# Shaping a nanobody against a multi-ubiquitin domain-containing protein

The surface covered by this nanobody is a short helix, the loop that follows it, and a nearby strand and turn, all belonging to a multi-ubiquitin domain-containing protein from Bacillales. None of these binders has been made or tested, so structures and binding effects alike are predictions.

Target sequence: MQEEKKEHQVQIYLNSRPRIVDKEKLSFRDVIVLYYGSYDENPNVAYTVSHKRNEHTPSVSMVDGDEVQVKEGMMFSVSKTDKS

Starting nanobody: QVQLQESGGGLVQPGGSLRLSCAASGSISNYAVVGWYRQAPGKQREQVATIRVGASPEYADSVKGRFTISRDNAKNTVYLQMNSLKPEDTAVYYCNARAEGPGGVIGQSWGQGTQVTVSS

Co-folded model of the target and the binder:
């Protein structure tokens, strides 16, 4: 329901796809689960997550255990690599 | 695939309280949605309370203000606190953990269920 956004909802982007969230912070794992649907603990899988405030700002990398304050229009890049 | 085991069900009088627990065999933070569903005899299974990544808990209208879902990621446990119980809350309560991506449900696990009976 895109026409009625609750007071604390913000729109972010995951690999250029819009997503509405209503948490104040997102963790490294939260971003991965938002995009992929789950977090794979297989040690052969490595995730890369970064965020930026807009297309003109530098990206900031995240590692497991990191959290970021959610802002309207934040752009996340998420990928995974299978080292097997 | 995570294995889920519910506990805490039982017989309670109207107006009473119960706390359900769902113990998971692995990390529940790895799943897009965790929550509680219920099924009364002859009825379809219905959502009661869920926690989706990035979102506040969602509740069925019939339980808002009376039930509270929470989770303890360190214990891999999801809870359902049920207050002001009514006879219509009588059902088997199921725990669910669901992987869900942009294309829909990838997979999910269900517990075996715990019976809640609200009767005078």
């Amino acid at each position: 329901m895109q026409e009625e956004k609750k007071e604390h909802q913000v729109q972010i982007y995951l690999n250029s796809r819009p997503r509405i969230v209503d948490k104040e912070k997102l963790s490294f794992r939260d971003v991965i689960v938002l995009y992929y649907g789950s977090y794979d603990e297989n040690p052969n899988v490595a995730y890369t997550v970064s965020h930026k405030r807009n297309e003109h700002t530098p990206s900031v990398s995240m590692v497991d255990g990191d959290e970021v304050q959610v802002k309207e229009g934040m752009m996340f890049s998420v990928s995974k690599t299978d080292k097997s | 695939q995570v294995q889920l085991q519910e506990s805490g069900g039982g017989l309670v009088q109207p107006g009473g309280s119960l706390r359900l627990s769902c113990a998971a065999s692995g990390s529940i933070s790895n799943y897009a949605v965790v929550g509680w569903y219920r099924q009364a005899p002859g009825k379809q299974r219905e959502q009661v309370a869920t926690i989706r990544v990035g979102a506040s808990p969602e509740y069925a209208d019939s339980v808002k203000g009376r039930f509270t879902i929470s989770r303890d990621n360190a214990k891999n446990t999801v809870y359902l606190q049920m207050n002001s119980l009514k006879p219509e809350d009588t059902a088997v309560y199921y725990c669910n953990a669901r992987a869900e991506g942009p294309g829909g449900v990838i997979g999910q696990s269900w517990g075996q269920g715990t019976q809640v009976t609200v009767s005078s």

Residues are numbered sequentially along each chain, without an antibody numbering scheme. Every mutation is in the binder, whose three binding loops are CDR1, CDR2 and CDR3. Each round is compared with the parent, the best design up to that point.

## Round 1

What does p.Ser56Ala/p.Ile106Leu do to complex formation with the target?

Prediction: Complex formation is expected to be disfavoured.

In CDR2, Ser56 makes a backbone hydrogen bond to target Asp22, whereas alanine only grazes that residue. In CDR3, isoleucine and leucine both brush target Tyr36 and Gly37. The lost bond is a plausible cause, but the paired mutations cannot be separated. Neither is kept.

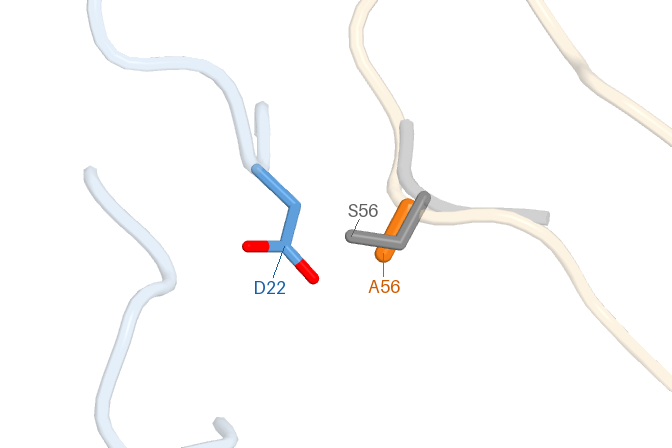
Close-up of p.Ser56Ala beside target Asp22, with the old side chain gray, the new one orange and the target blue. The close-ups each come from a single predicted structure, whose polar contacts are dashed; the discussion ignores those that don't recur across predictions.

## Round 2

Will the target be bound less tightly after p.Ala99Ser?

Prediction: No, it should be bound more tightly.

This CDR3 position only skims target Gly37 and Ser38, both before and after. Serine adds a hydroxyl but no new bond to the target, so the contacts leave the gain unexplained. The mutant becomes the parent.

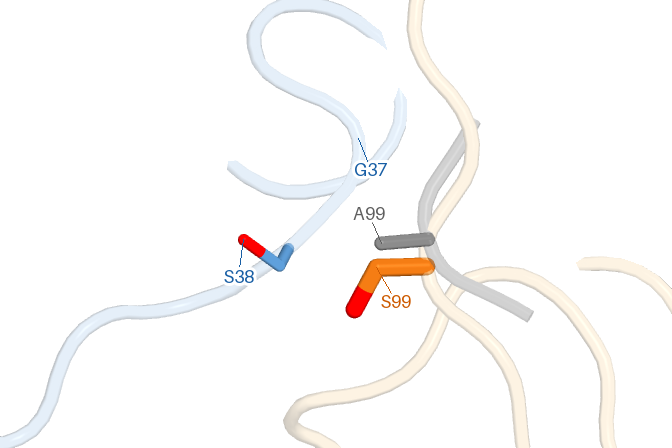
Close-up of p.Ala99Ser with target Gly37 and Ser38.

## Round 3

Does p.Ser27Ile render the binder less effective at binding the target?

Prediction: Yes, it is modelled as far less effective.

Ser27 in CDR1 hydrogen-bonds to target Glu41. Isoleucine has no hydroxyl to offer and merely brushes Glu41 and Arg29, while binder Asn30 stops resting against Glu41. A branched hydrocarbon seems ill suited to this charged patch. Ser27 stays.

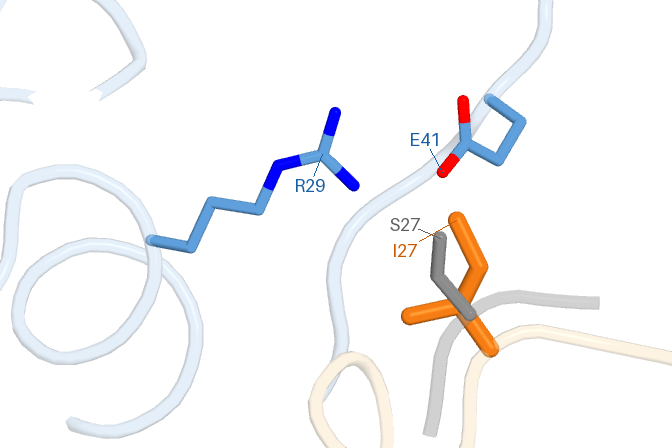
Close-up of p.Ser27Ile with target Arg29 and Glu41.

## Round 4

How does p.Ala55Arg affect complex formation?

Prediction: Complex formation is expected to be favoured.

Ala55 in CDR2 hardly reaches target Asp22 and Lys23. Arginine forms salt bridges with target Glu3 and Asp22 and lies against Val21 and Asp22. Its length and positive charge probably let it engage acidic groups that alanine cannot. Arg55 is carried forward.

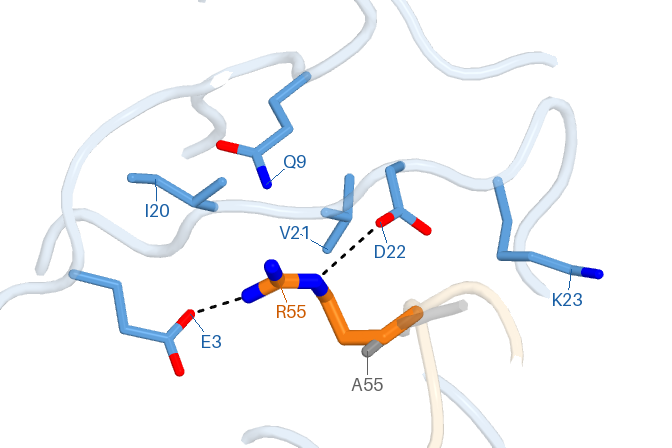
Close-up of p.Ala55Arg with target residues including Glu3, Val21 and Asp22.

## Round 5

Will the target be held less tightly after p.Ser27Trp?

Prediction: Yes, much less tightly in the model.

In this parent, Ser27 has only glancing contact with target Arg29 and Glu41, as does tryptophan. Over in CDR2, Arg55 loses its contact with target Val21. The large ring may shift how the binder sits, though these contacts hardly explain so large a loss. The parent is unchanged.

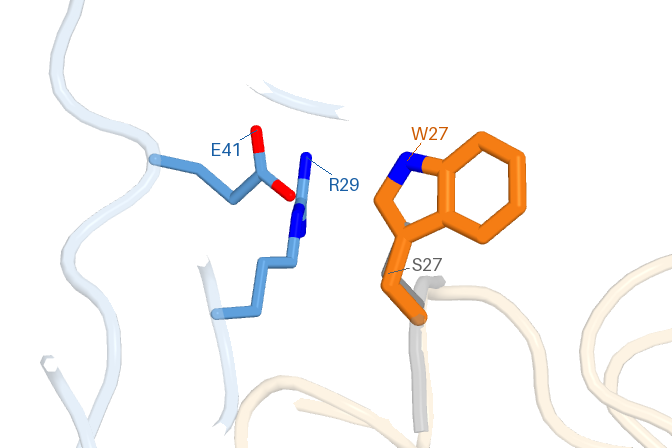
Close-up of p.Ser27Trp with target Arg29 and Glu41.

## Round 6

Does p.Arg55Val make the binder less effective?

Prediction: Yes, it is expected to bind less effectively.

Valine still sits against target Asp22, but the salt bridges to Glu3 and Asp22 disappear, along with the Val21 contact. Binder Gly54 gains a backbone hydrogen bond with target Lys23, apparently too little to compensate. Like alanine, valine lacks both charge and reach. Arg55 is retained.

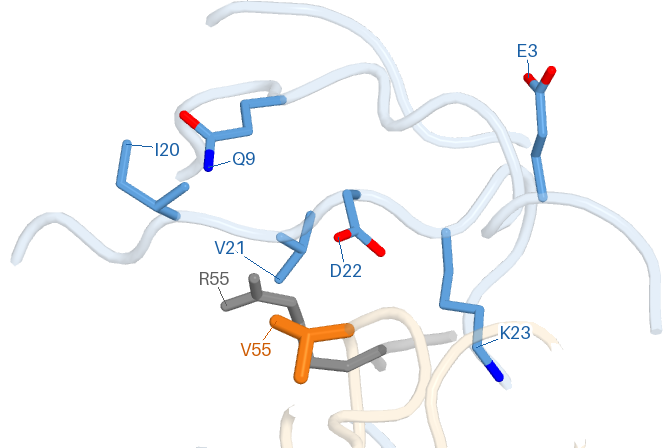
Close-up of p.Arg55Val with target residues including Glu3, Val21 and Asp22.

## Round 7

What outcome do you expect from p.Glu100Tyr for complex formation?

Prediction: Complex formation is computed to be strongly disfavoured.

Glu100 in CDR3 shares a backbone-to-backbone hydrogen bond with target Gly37. With tyrosine, the binder cannot be placed reliably on the target. Tyrosine has the same backbone groups, so that bond alone does not explain the result; the ring might disturb the loop's shape. Glu100 stays.

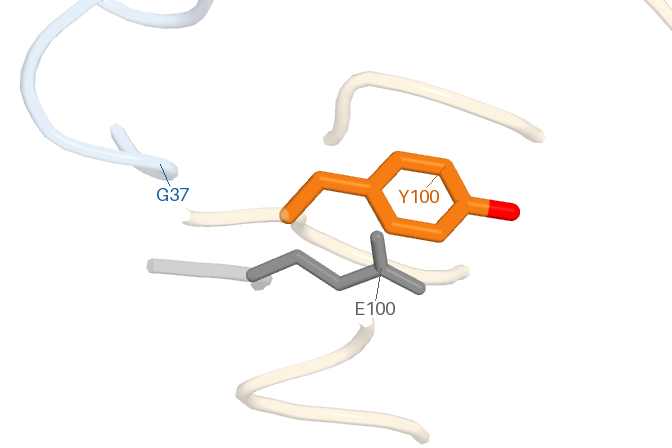
Close-up of p.Glu100Tyr with target Gly37.

## Round 8

Will p.Val53Ser loosen the binder's hold on the target?

Prediction: Yes, a far looser hold is expected.

Val53 in CDR2 nestles against Asp30, Val33 and Leu34 on the target helix. Serine leaves the model without a dependable binding position. Being smaller and polar, it probably cannot cover the two hydrophobic side chains as valine does. The mutation is dropped.

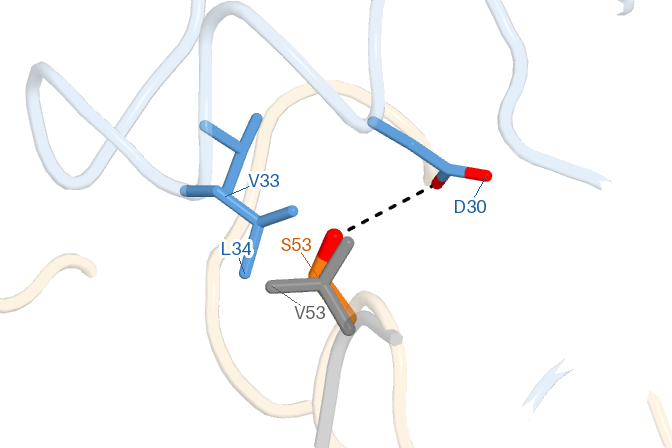
Close-up of p.Val53Ser with target Asp30, Val33 and Leu34.

## Round 9

Does p.Val53Asn leave the binder less effective?

Prediction: Yes, far less effective in the model.

Valine's contacts with target Asp30, Val33 and Leu34 again give way to an uncertain placement. Asparagine is closer to valine in size than serine is, which suggests that hydrophobic character matters here as well as volume. Val53 remains.

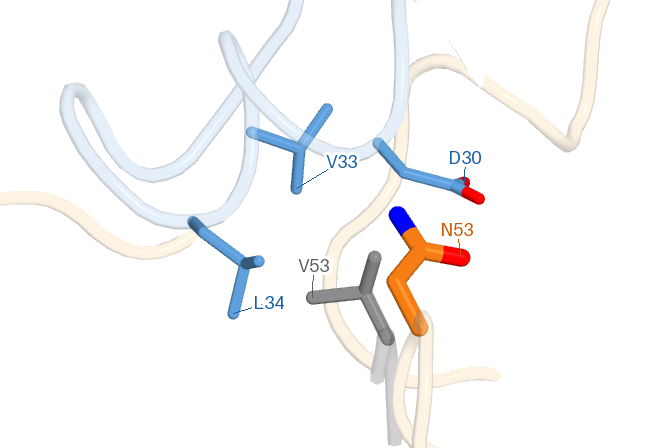
Close-up of p.Val53Asn, laid onto the parent's pose, with target Asp30, Val33 and Leu34.

## Round 10

What effect does p.Ser27Gly have on complex formation?

Prediction: Complex formation is expected to be disfavoured.

Serine lightly touches target Arg29 and Glu41, while glycine grazes only Glu41. Binder Ser56 picks up a contact with target Glu7. Removing the side chain costs less than installing isoleucine or tryptophan, so the site seems to prefer something small that can still donate a hydrogen bond. Ser27 is kept.

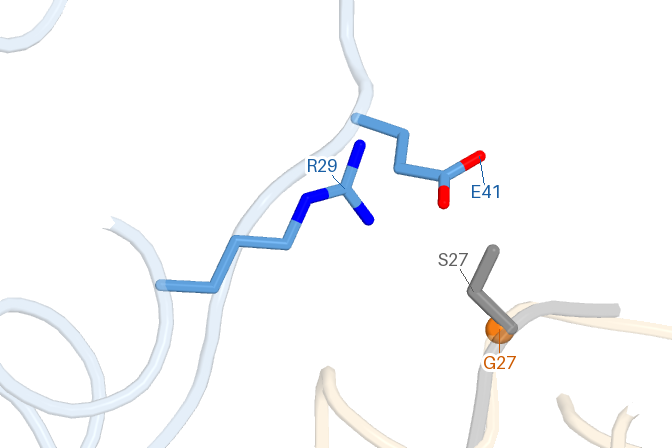
Close-up of p.Ser27Gly with target Arg29 and Glu41.

## Round 11

Will the target be bound less tightly after p.Asn30Gln?

Prediction: Yes, binding is computed to be much weaker.

Asn30 in CDR1 hydrogen-bonds to target Arg29 and Glu41, pairs its backbone with Tyr39, and rests against Tyr39 and Glu41. Glutamine preserves only the Tyr39 interactions. It carries the same amide one carbon further out, probably too far to meet both charged partners. The parent stands.

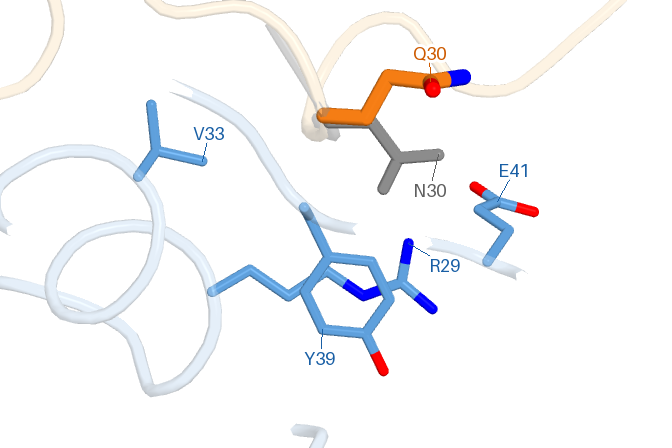
Close-up of p.Asn30Gln with target Arg29, Val33, Tyr39 and Glu41.

## Round 12

Does p.Ser56Lys render the binder less effective?

Prediction: No, it should be about equally effective.

In this parent, Ser56 makes both a backbone and a side-chain hydrogen bond to target Asp22. Lysine keeps the first and replaces the second with close packing, while binder Gly54 gains a backbone bond with target Lys23. These changes appear to balance, and Ser56 stays.

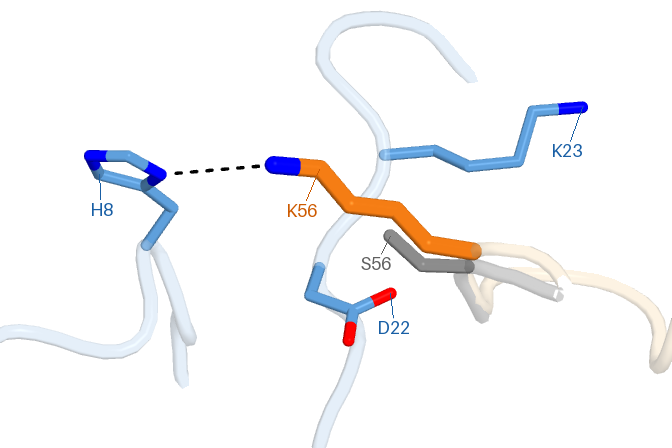
Close-up of p.Ser56Lys with target His8, Asp22 and Lys23.

## Round 13

How does complex formation respond to p.Ser29Asp/p.Gly54Ala?

Prediction: Complex formation is expected to be favoured.

Binder Ser29 in CDR1 only brushes target Arg29 and Val33, whereas aspartate forms a salt bridge with that arginine. In CDR2, Ala54 keeps glycine's backbone bond with target Asp22 and adds contacts with hydrophobic Val21 and Leu34, a good match for its methyl group. Binder Arg55 shifts from target Val21 to Ile20. Either mutation could supply the gain, and both enter the parent.

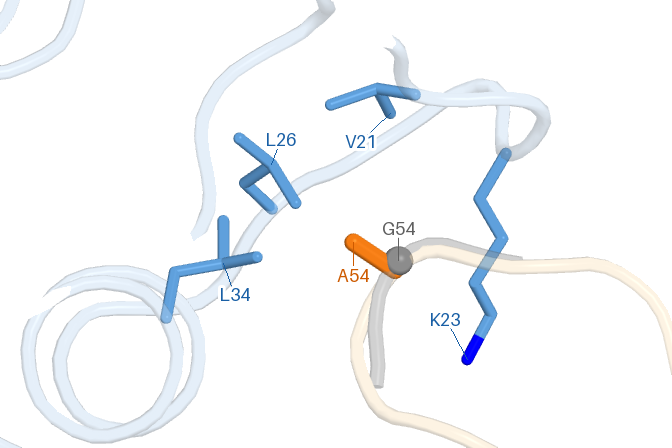
Close-up of p.Gly54Ala with target Val21, Lys23, Leu26 and Leu34.

## Round 14

Will the target be held less tightly after p.Asp29Tyr?

Prediction: Yes, less tightly in the model.

The salt bridge to target Arg29 is lost, and tyrosine only skims Val33. Binder Asn30 also loses its packing against target Glu41, and binder Arg71 comes close to the similarly charged target Lys23. This supports a role for the negative charge, without showing how much it contributed in round 13. Asp29 is retained.

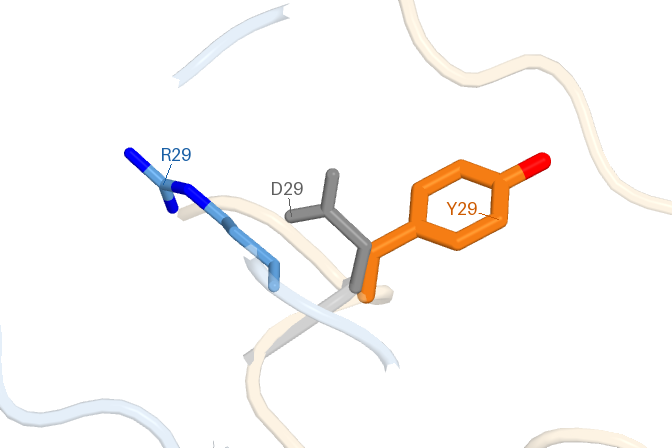
Close-up of p.Asp29Tyr with target Arg29.

## Round 15

Does p.Ser99Ala make the binder less effective?

Prediction: No, it is modelled as about equally effective.

Both residues make only faint contact with target Gly37 and Ser38. This reverses round 2 at no clear cost, so serine's earlier advantage may be marginal or depend on the rest of the design. The parent keeps Ser99.

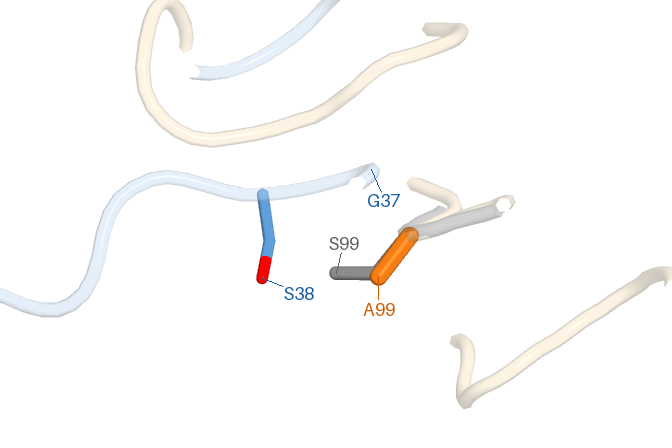
Close-up of p.Ser99Ala with target Gly37 and Ser38.

## Round 16

What does p.Ser99Ala/p.Pro102Ile do to complex formation?

Prediction: Complex formation is expected to be disfavoured.

Position 99 still skims target Gly37 and Ser38. Pro102 in CDR3 has no lasting target contact, whereas isoleucine lies against Arg17 and Tyr35 and forms a backbone bond with Tyr35. Binder Ala32 also engages target Gly37, and Arg55 regains target Val21. These added contacts do not explain a loss. Since p.Ser99Ala alone is roughly neutral, p.Pro102Ile is the likelier cause, perhaps because proline's rigid ring shapes the loop. Neither mutation is kept.

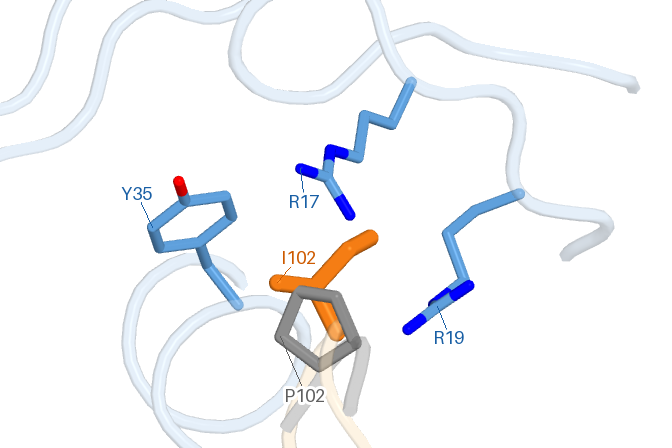
Close-up of p.Pro102Ile with target Arg17, Arg19 and Tyr35, the old binder laid onto the new pose.

## Round 17

Will the target be bound less tightly after p.Pro102Ile/p.Ile106Gln?

Prediction: Yes, far weaker binding is expected.

Unlike proline, Ile102 meets target Arg17, Arg19 and Tyr35, again with a backbone bond to Tyr35. Gln106 turns isoleucine's slight contact with target Tyr36 into a hydrogen bond to its backbone. A less favourable CDR3 shape might outweigh these additions, but the blame cannot be divided between the mutations. Both are discarded.

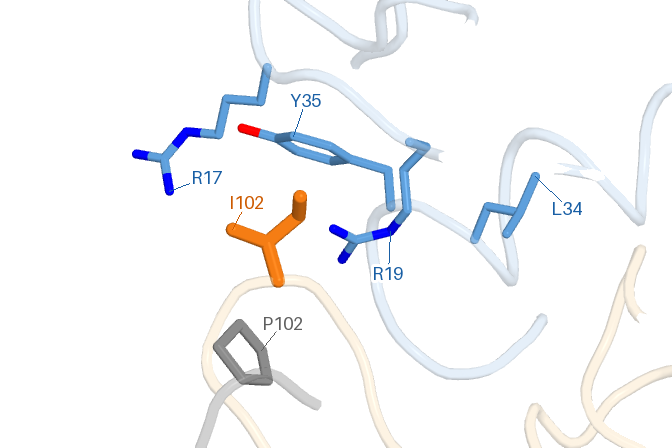
Close-up of p.Pro102Ile with target Arg17, Arg19, Leu34 and Tyr35.

## Round 18

Does p.Val53Tyr/p.Ser56Leu leave the binder less effective?

Prediction: Yes, it is computed to be far less effective.

The parent sets Val53 against target Asp30, Val33 and Leu34 and bonds Ser56 to target Asp22. The double mutant has no reliable placement. Tyrosine may be too large for the helix site, and leucine lacks serine's hydroxyl, but neither is tried alone. The parent is retained.

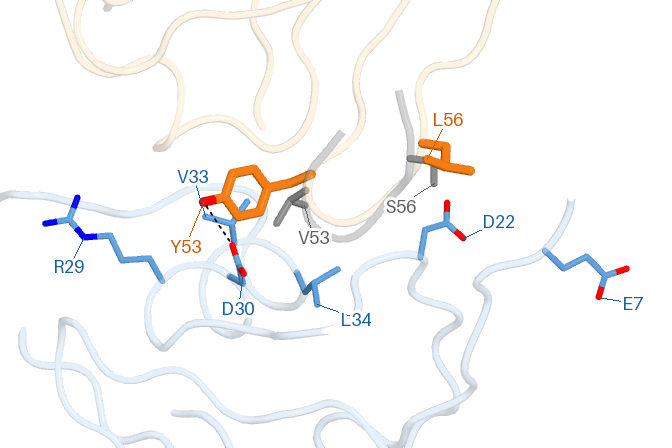
Close-up of p.Val53Tyr/p.Ser56Leu with target residues including Asp22, Asp30, Val33 and Leu34.

## The resulting design

The best design, from round 13, carries p.Ser29Asp/p.Gly54Ala/p.Ala55Arg/p.Ala99Ser. It is predicted to bind far better than the starting nanobody, with a confidently modelled interface.

Final nanobody: QVQLQESGGGLVQPGGSLRLSCAASGSIDNYAVVGWYRQAPGKQREQVATIRVARSPEYADSVKGRFTISRDNAKNTVYLQMNSLKPEDTAVYYCNARSEGPGGVIGQSWGQGTQVTVSS

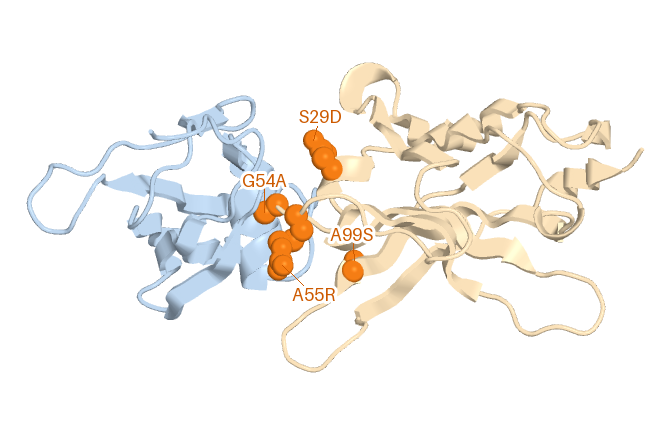
The whole final complex, with the target pale blue, the binder pale orange and side chains that differ from the start as orange spheres.

## What this target wants from a binder

In CDR1, the predictions favour short polar side chains facing target Arg29 and Glu41. Binder Ser27 hydrogen-bonds to Glu41, Asp29 pairs with the arginine, and Asn30 bonds to both while holding the backbone of target Tyr39. Avoid bulk or glycine at 27, tyrosine at 29, and even one extra carbon at 30.

In CDR2, they favour compact hydrophobic residues against the helix and strand: Val53 on target Val33 and Leu34, and probably Ala54 on Val21 and Leu34. Avoid polar replacements at 53. Position 55 prefers a long, positive side chain, with arginine lying on target Ile20 and forming a salt bridge to Asp22. Position 56 accepts serine or lysine, both of which keep the backbone bond to Asp22.

In CDR3, they favour keeping Glu100, whose backbone meets target Gly37, and probably Pro102, while 99 accepts serine or alanine. Avoid tyrosine at 100, and be wary of reshaping this loop just to add contacts, since the variants that do so are predicted to bind less well.